# Fitting a nanobody to a DUF1330 protein

A proline sits within a helical stretch of the target, a DUF1330 domain-containing protein from Chloroflexota. Its nonpolar ring lies among glycines, an alanine and valines, and together with nearby strand and loop residues they form the site considered here.

Target sequence: MPAFVIGQLKEISNPDAFGGYQGAAVPTVVQYGGKLVVNSTKVEGADGDWSPSAVVVLEFESVEQARKWYHSPEYQAVIGQRFDSADSAVIIIDGD

Starting nanobody (VHH) sequence: EVQLVESGGGVVQPGGSLRLSCAASGFTDDGILMYWYRQAAGIERELIAAISNTDIPGYVDSVKGRFTISRDNSENTMYLQMNSLRAEDTGLYYCARPAPNTIQFWTEDYLIWGQGTLVTVSS

Here is the predicted structure of the unmutated complex.
């Protein structure tokens, strides 16, 4: 079953540095078979006090593959750039 | 107005090498990411490699170690060096990149595509 990784961005403190993170991170997603399904700043909070400024959704063939990517040496080498440039959170969803 | 043009395809024997080029013109930005896809007969087009504007590459397992993606931003050109070619590498090779000023970095419906260059690996 496919799995999804959802990235939420509340605030981008350094847009240029965040762009650099994205450029560095996408090849790592490709290497582990991930596909980008959503990357949008057009996010509308409908209820529940949840209104991220941007949302990224990745799809992987399985949750095992999504975890392999997230914990990979390649992604872990660049993950700090996200932490340093944005107020963000990432979850991994097993699509079952 | 915006255009990607692939070149360098041809017929090669198994174990041989080819170097593909992708010339970009008309774009207002450098392109944070560029891609190579390939399509074998009867199969959906597949992403095989990506490269960032700071030369960070990513490869799918089927080409890792045999193919090398690179780019020269001063020439607006991306390359794919293909070594140790196999019959299963036969297909149309496309370069692609996101449209300017888009946040849709690789969703296929939002990419600008070249026309493709044919690679045939046969003895």
């Amino acid at each position: 079953m496919p799995a999804f990784v959802i990235g939420q961005l509340k605030e981008i403190s350094n847009p240029d540095a965040f762009g650099g993170y994205q450029g560095a991170a996408v090849p790592t997603v490709v290497q582990y078979g991930g596909k980008l399904v959503v990357n949008s700043t057009k996010v509308e909070g409908a209820d529940g006090d949840w209104s991220p400024s941007a949302v990224v959704v990745l799809e992987f063939e399985s949750v095992e593959q999504a975890r392999k990517w997230y914990h990979s040496p390649e992604y872990q080498a660049v993950i700090g750039q996200r932490f340093d440039s944005a107020d963000s959170a990432v979850i991994i969803i097993d699509g079952d | 107005e915006v255009q990607l043009v692939e070149s360098g395809g041809g017929v090669v024997q198994p174990g041989g090498s080819l170097r593909l080029s992708c010339a970009a013109s008309g774009f207002t930005d450098d392109g944070i990411l560029m891609y190579w896809y390939r399509q074998a007969a009867g199969i959906e087009r597949e992403l095989i490699a990506a490269i960032s504007n700071t030369d960070i590459p990513g490869y799918v397992d089927s080409v890792k170690g045999r193919f090398t993606i690179s780019r020269d931003n001063s020439e607006n050109t991306m390359y794919l060096q293909m070594n140790s070619l196999r019959a299963e590498d036969t297909g149309l090779y496309y370069c692609a990149r996101p449209a300017p000023n888009t946040i849709q970095f690789w969703t296929e419906d939002y990419l600008i595509w070249g026309q493709g260059t044919l690679v045939t690996v046969s003895s």

All structures and outcomes here come from computation, and none from experiment. Numbering runs sequentially along each chain, without an antibody scheme.

In the starting model, the binder's first hypervariable loop, CDR1, sets Ile32 against target Gly19 and Gly23, and Leu33 against target Val26 and Pro27. In CDR2, Ser52 meets target Gly23, and Ile56 covers target Ala24 and Pro27. Framework Leu47 rests on target Val30. In CDR3, Ile103 and Gln104 hydrogen-bond to target Asn39, Phe105 leans on target Gln22, and Trp106 spans target Val26, Val29, Val30, Lys35 and Leu36.

Each candidate adds mutations to the working design, meaning the best binder so far, and is compared with it.

## 1. G58E+T107I

For the G58E+T107I variant, predicted affinity declines. Binder Gly58 originally grazes target Pro27, Val30 and Gln31, and binder Thr107 grazes target Leu36, but the candidate cannot be placed reliably. Glutamate may force bulk and charge against a mostly nonpolar patch, though this pair alone cannot separate the two mutations.

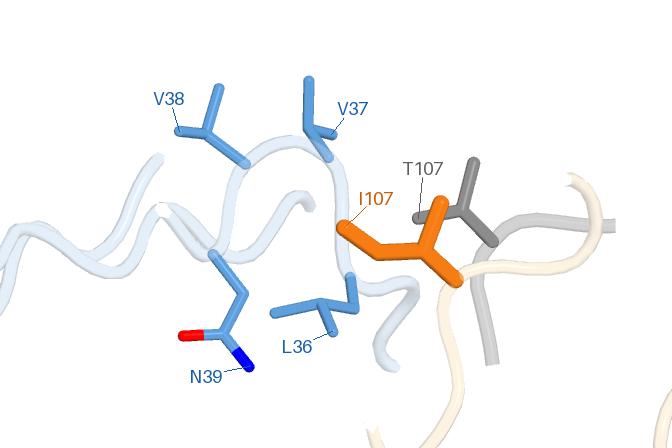
T107I is shown with the old side chain gray, the new one orange, and target Leu36, Val37, Val38 and Asn39 blue. Throughout, dashed lines are the polar contacts of just the one model drawn; the text follows the consensus of the predictions, so the two can differ.

## 2. I56N

Following I56N, computed affinity for the target is maintained. Binder Ile56 lies against target Ala24 and Pro27, whereas asparagine only brushes them, so this hydrophobic contact seems to contribute little. With nothing gained, the working design keeps isoleucine.

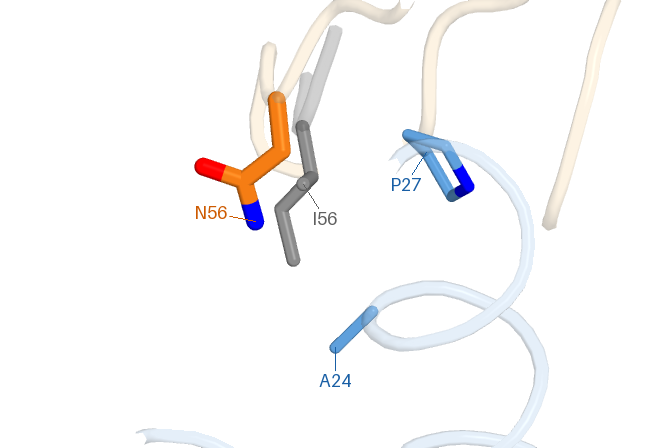
I56N is shown beside target Ala24 and Pro27.

## 3. I32S

Upon I32S, the complex is predicted to form less readily. Binder Ile32 covers target Gly19 and Gly23, and with serine the model finds no dependable arrangement. Glycines leave the helix backbone exposed, and a small polar side chain probably covers it less well.

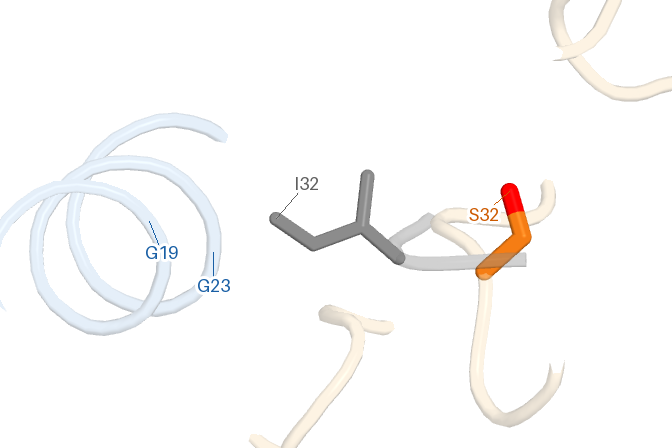
I32S is overlaid on the earlier design's pose, with target Gly19 and Gly23.

## 4. A50E

The A50E variant is expected to bind less avidly than the working design. Binder Ala50 just reaches target Pro27 and Val30, while the candidate's placement is uncertain. Neither target side chain can compensate a charge, so glutamate is plausibly too polar here, as well as too large.

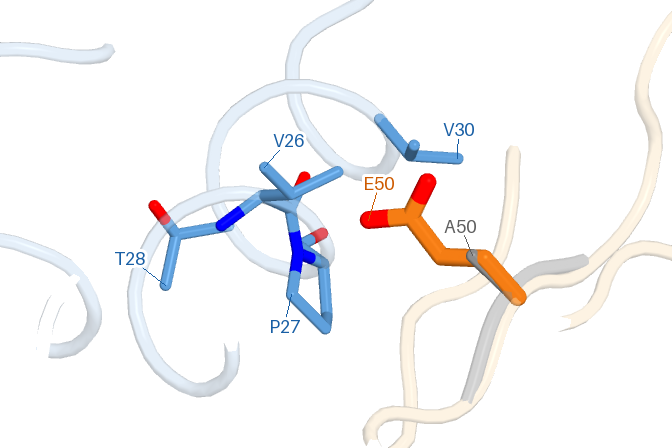
A50E is overlaid on the earlier design's pose, with target Val26, Pro27, Thr28 and Val30.

## 5. F105P

For the F105P variant, modelled affinity falls. The ring of binder Phe105 rests on target Gln22, and no trustworthy pose emerges without it. Proline removes the aromatic surface and restricts the CDR3 backbone, and either could explain the loss.

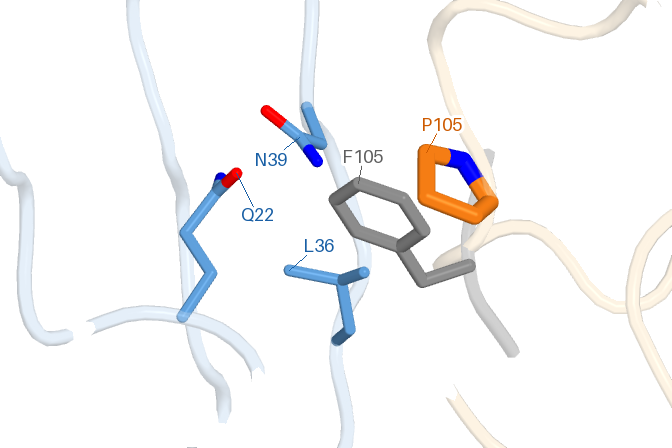
F105P is overlaid on the earlier design's pose, with target Gln22, Leu36 and Asn39.

## 6. L33Y+G58Y

Following L33Y+G58Y, predicted affinity decreases relative to the working design. Binder Leu33 sits on target Val26 and Pro27, and binder Gly58 skims the same helix. The candidate has no well-defined binding mode. Either tyrosine could crowd the helix, and their effects cannot be separated here.

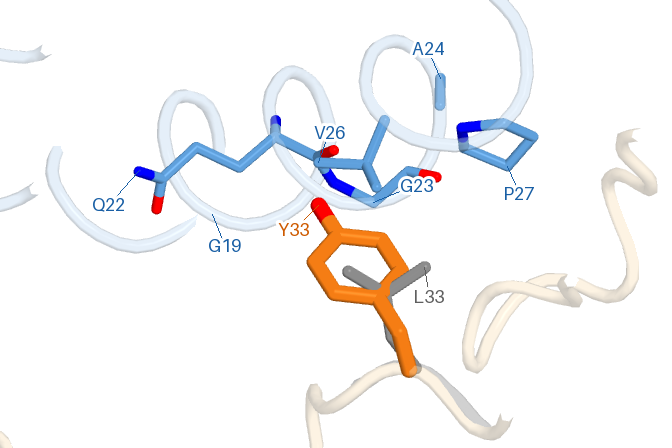
L33Y is overlaid on the earlier design's pose, with target residues including Gly23, Val26 and Pro27.

## 7. T107I

Upon T107I alone, the modelled complex forms about as readily. Binder Thr107 has only a glancing contact with target Leu36, and isoleucine makes no lasting one. This points to G58E as the likely problem in candidate 1. The starting sequence remains the working design.

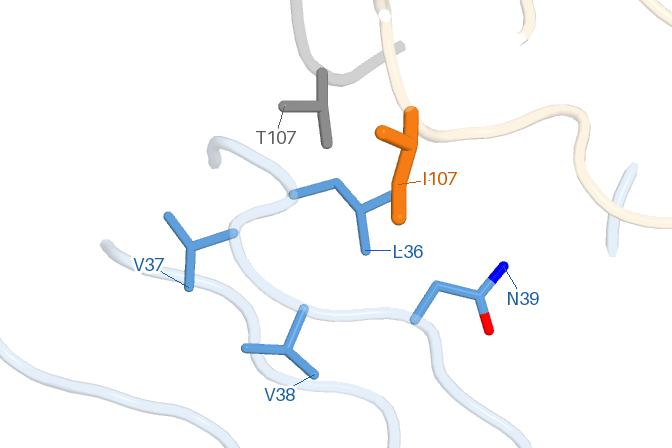
T107I is shown near target Leu36, Val37, Val38 and Asn39.

## 8. D109E

The D109E variant is predicted to bind more avidly than the working design. Neither aspartate nor the longer glutamate at binder position 109 touches the target consistently. Elsewhere, the backbone of binder Tyr59 gains a hydrogen bond to target Gln31, while binder Ile103 and Gln104 lose theirs to target Asn39. CDR3 may settle differently, but the contacts do not clearly explain the gain. D109E is carried forward.

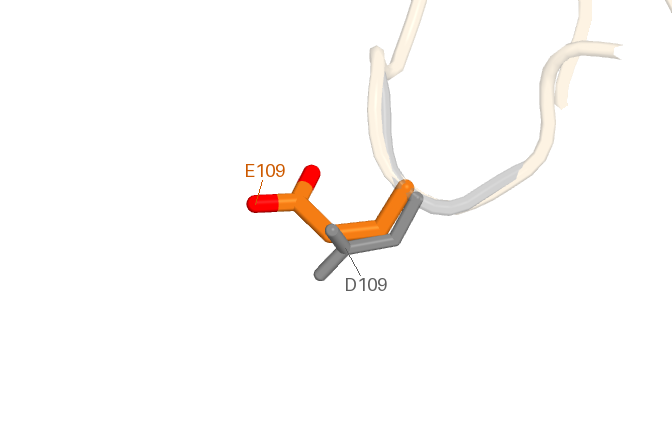
D109E is shown with the old binder overlaid on the new pose and no target residue close enough to draw.

## 9. F105P

For F105P, now in the Glu109 background, predicted affinity drops sharply. Binder Phe105 still lies on target Gln22 in the working design, and proline again leaves the pose unresolved. The same direction in two backgrounds suggests that proline itself suits this position poorly.

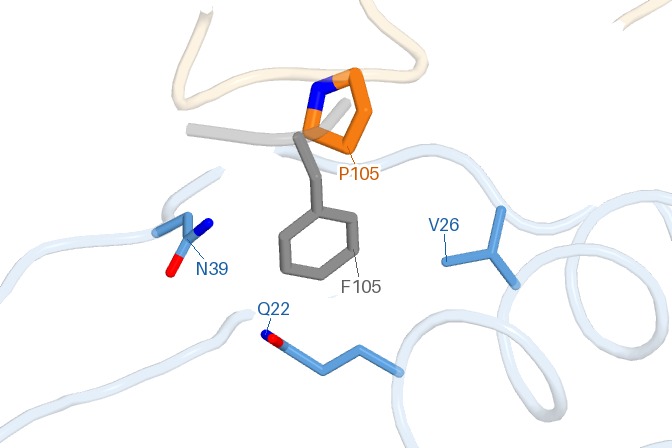
F105P is shown with target Gln22, Val26 and Asn39.

## 10. F105W

Following F105W, computed affinity decreases. The contact between binder Phe105 and target Gln22 gives way to an uncertain arrangement. Aromatic character alone is apparently insufficient, and the larger indole may not fit where a phenyl ring does.

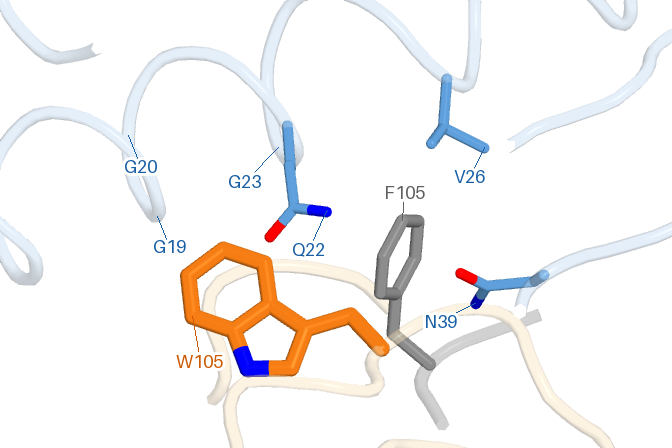
F105W is shown among target residues including Gly19, Gln22, Gly23 and Val26.

## 11. Q104F

Upon Q104F, the complex is expected to form more readily. Binder Gln104 hardly reaches target Asn39 in the working design, whereas phenylalanine lies against both Asn39 and Thr41 of the target. Binder Tyr35 also gains contact with target Val26. Polar residues still offer packing surfaces, such as a flat amide or a threonine methyl, which the ring probably uses. Q104F joins the working design.

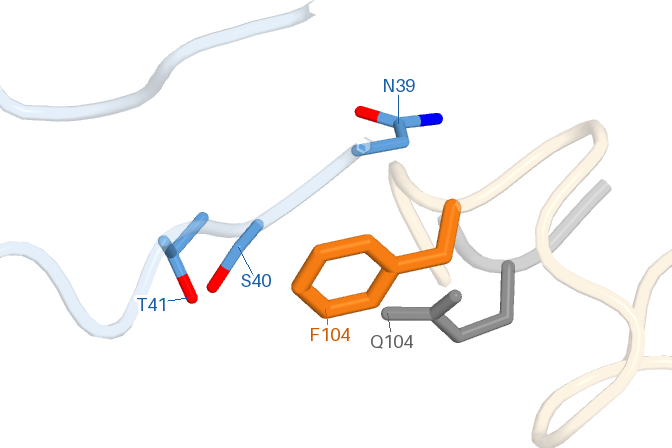
Q104F is shown beside target Asn39, Ser40 and Thr41.

## 12. Y35K+F104L

The Y35K+F104L variant is predicted to bind far less avidly than the working design. It removes the rings that binder Tyr35 sets on target Val26 and binder Phe104 sets on target Asn39 and Thr41, and no reliable complex results. Lysine brings charge toward a valine, and leucine lacks a flat face. Either or both may be responsible.

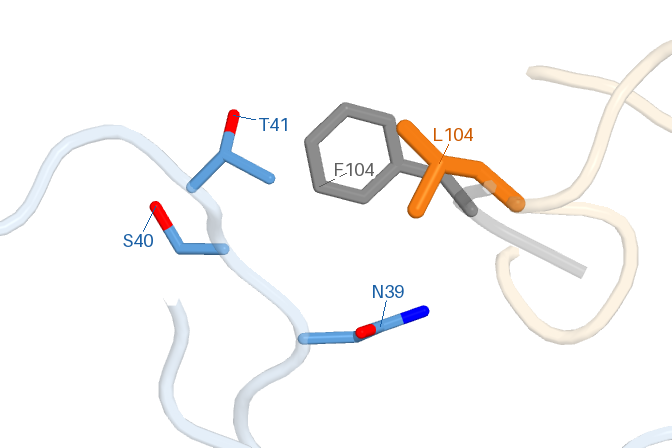
F104L is shown beside target Asn39, Ser40 and Thr41.

## 13. D29V+T107N

For the D29V+T107N variant, predicted affinity improves greatly. Where binder Thr107 only skims target Leu36 and Asn39, the new asparagine nestles against that Asn39 and hydrogen-bonds to both its backbone and its side chain. An amide can donate and accept hydrogen bonds, which suits such a partner. Binder position 29 has no persistent target contact before or after.

The helix contacts shift too. Binder Ala50 and Ser52 close onto target Pro27, and binder Asn53 gains a hydrogen bond to the backbone of target Gly20. Meanwhile, binder Ile32 leaves target Gly19 and Gly23, and binder Ile56 leaves target Ala24. T107N offers the more direct explanation, but neither mutation is tested alone, so the credit belongs to the pair. Both are carried forward.

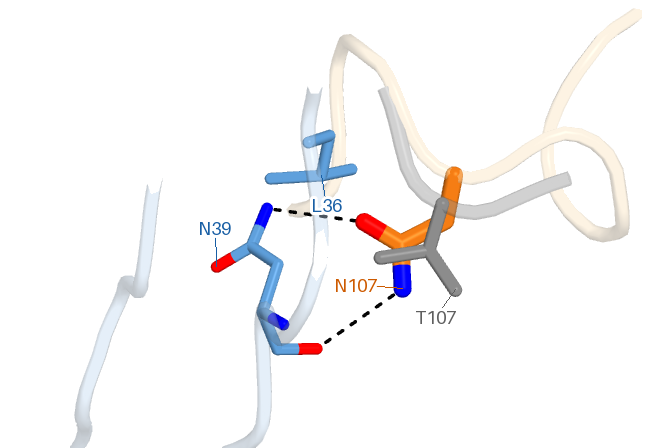
T107N is shown with target Leu36 and Asn39.

## 14. F105S

Following F105S, modelled affinity decreases steeply. Binder Phe105 now covers target Gly19 and Gln22, while serine only brushes target Gln22 and Asn39. Binder Trp106 also loses contact with target Lys35. Taken with proline and tryptophan, this suggests a position matched to phenylalanine's size and shape.

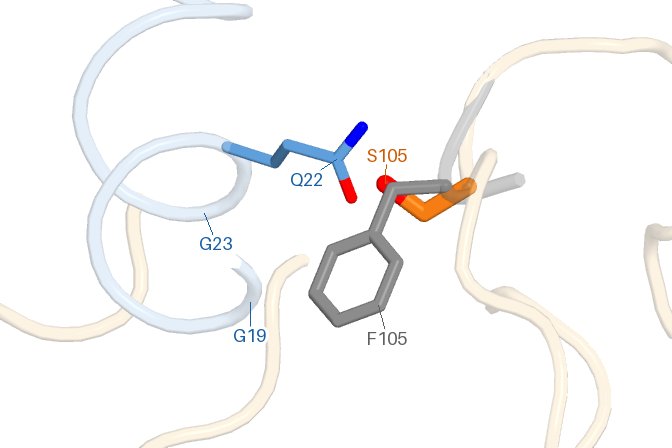
F105S is shown with target Gly19, Gln22 and Gly23.

## 15. N101G

Upon N101G, the complex is predicted to form about as readily. Neither residue at binder position 101 holds a target contact. Binder Trp106 again parts from target Lys35, here without evident cost, so that loss probably does not explain candidate 14. The working design keeps Asn101.

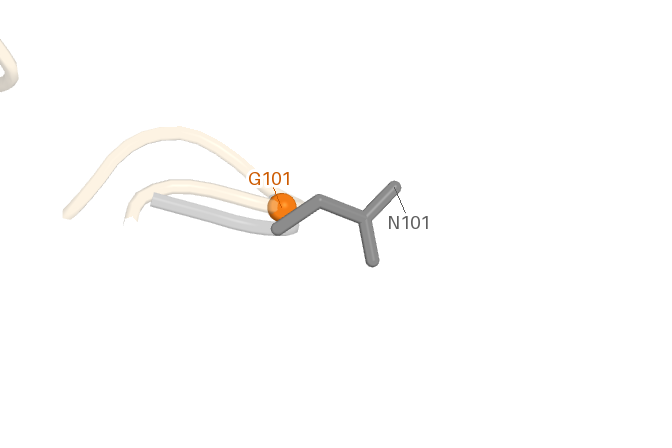
N101G is shown with no target residue near enough to draw.

## 16. S52F

The S52F variant is expected to bind much less avidly than the working design. Binder Ser52 fits against target Pro27, and the candidate cannot be positioned with confidence. Where serine already reaches the helix, a phenyl ring probably has no room.

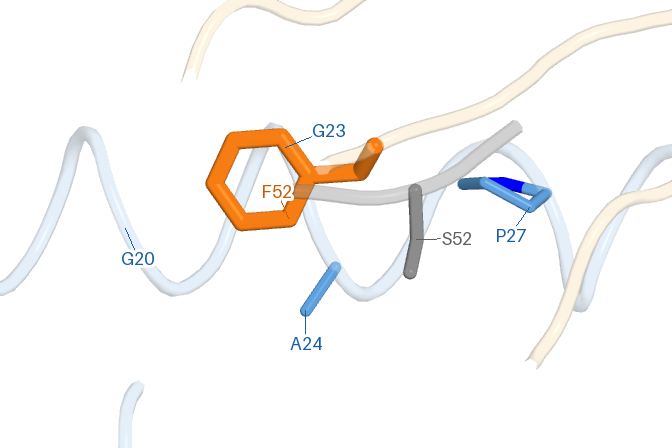
S52F is shown with target Gly20, Gly23, Ala24 and Pro27.

## 17. N53V+N107L

For the N53V+N107L variant, computed affinity declines severely. Binder Asn53 hydrogen-bonds to the backbone of target Gly20, shares a backbone-to-backbone bond with target Gly23, and rests on target Gly23 and Ala24. Binder Asn107 bonds to target Asn39. The candidate yields no dependable pose, plausibly because valine and leucine side chains cannot form hydrogen bonds, though each mutation's share is unknown.

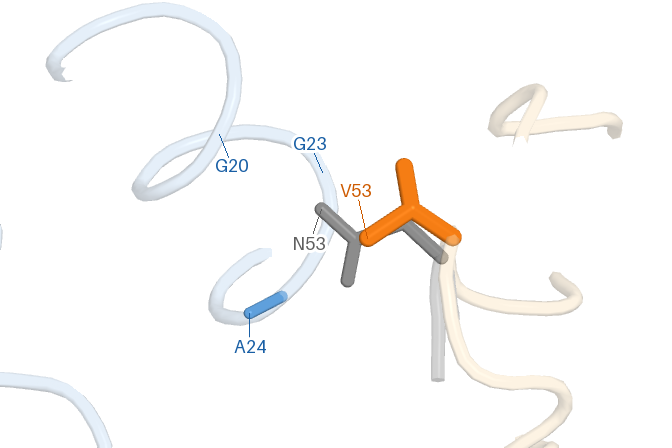
N53V is shown with target Gly20, Gly23 and Ala24.

## 18. L33Y

Following L33Y alone, predicted affinity falls far below that of the working design. Binder Leu33 is tucked against target Gly23, Val26 and Pro27, and tyrosine leaves the placement in doubt. Its long, rigid side chain probably crowds the helix. L33Y could therefore account for candidate 6, although the background differs and G58Y remains untested alone.

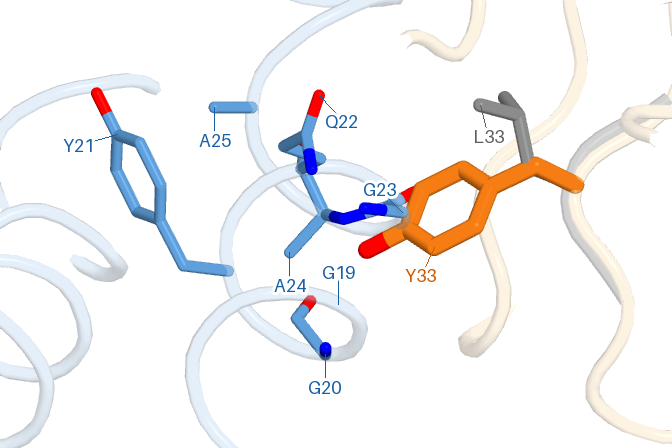
L33Y is overlaid on the earlier design's pose, with target Gly19 through Ala25.

## What this target wants from a binder

The best design overall is candidate 13, which carries D29V+Q104F+T107N+D109E. It ranks far above the start, and its interface is predicted with confidence.

Final sequence: EVQLVESGGGVVQPGGSLRLSCAASGFTVDGILMYWYRQAAGIERELIAAISNTDIPGYVDSVKGRFTISRDNSENTMYLQMNSLRAEDTGLYYCARPAPNTIFFWNEEYLIWGQGTLVTVSS

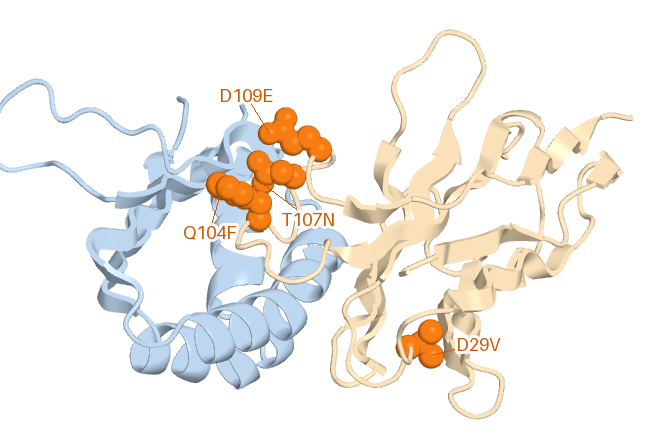
The final complex is shown with the target pale blue, the binder pale orange, and side chains that differ from the start as orange spheres.

Along the helix, the predictions favor a close, largely nonpolar fit. Binder Leu33, Tyr35, Leu47 and Trp106 cover the patch formed by target Val26, Pro27 and Val30, although the case for Leu47 and Trp106 rests on contacts alone. Small side chains at binder positions 50 and 52 accommodate the proline, and phenylalanine is the preferred residue tried at binder position 105, over target Gly19 and Gln22.

Around this patch, the predictions favor hydrogen-bonding partners: binder Asn53 for the exposed backbone of target Gly20, and binder Asn107 for target Asn39, with an aromatic ring at binder position 104 alongside. The final model also bonds binder Tyr59 and Lys64 to target Gln31, and the backbone of binder Ile103 to target Gln22. Glutamate is favored over aspartate at binder position 109, apparently for indirect reasons.

The predictions argue against large rings at binder positions 33 and 52, glutamate at 50 and probably 58, and proline, serine or tryptophan at 105. They also disfavor shrinking binder Ile32 to serine while it covers the target's glycines. On the evidence of paired mutations, they favor keeping the binder's rings at 35 and 104 and its amides at 53 and 107.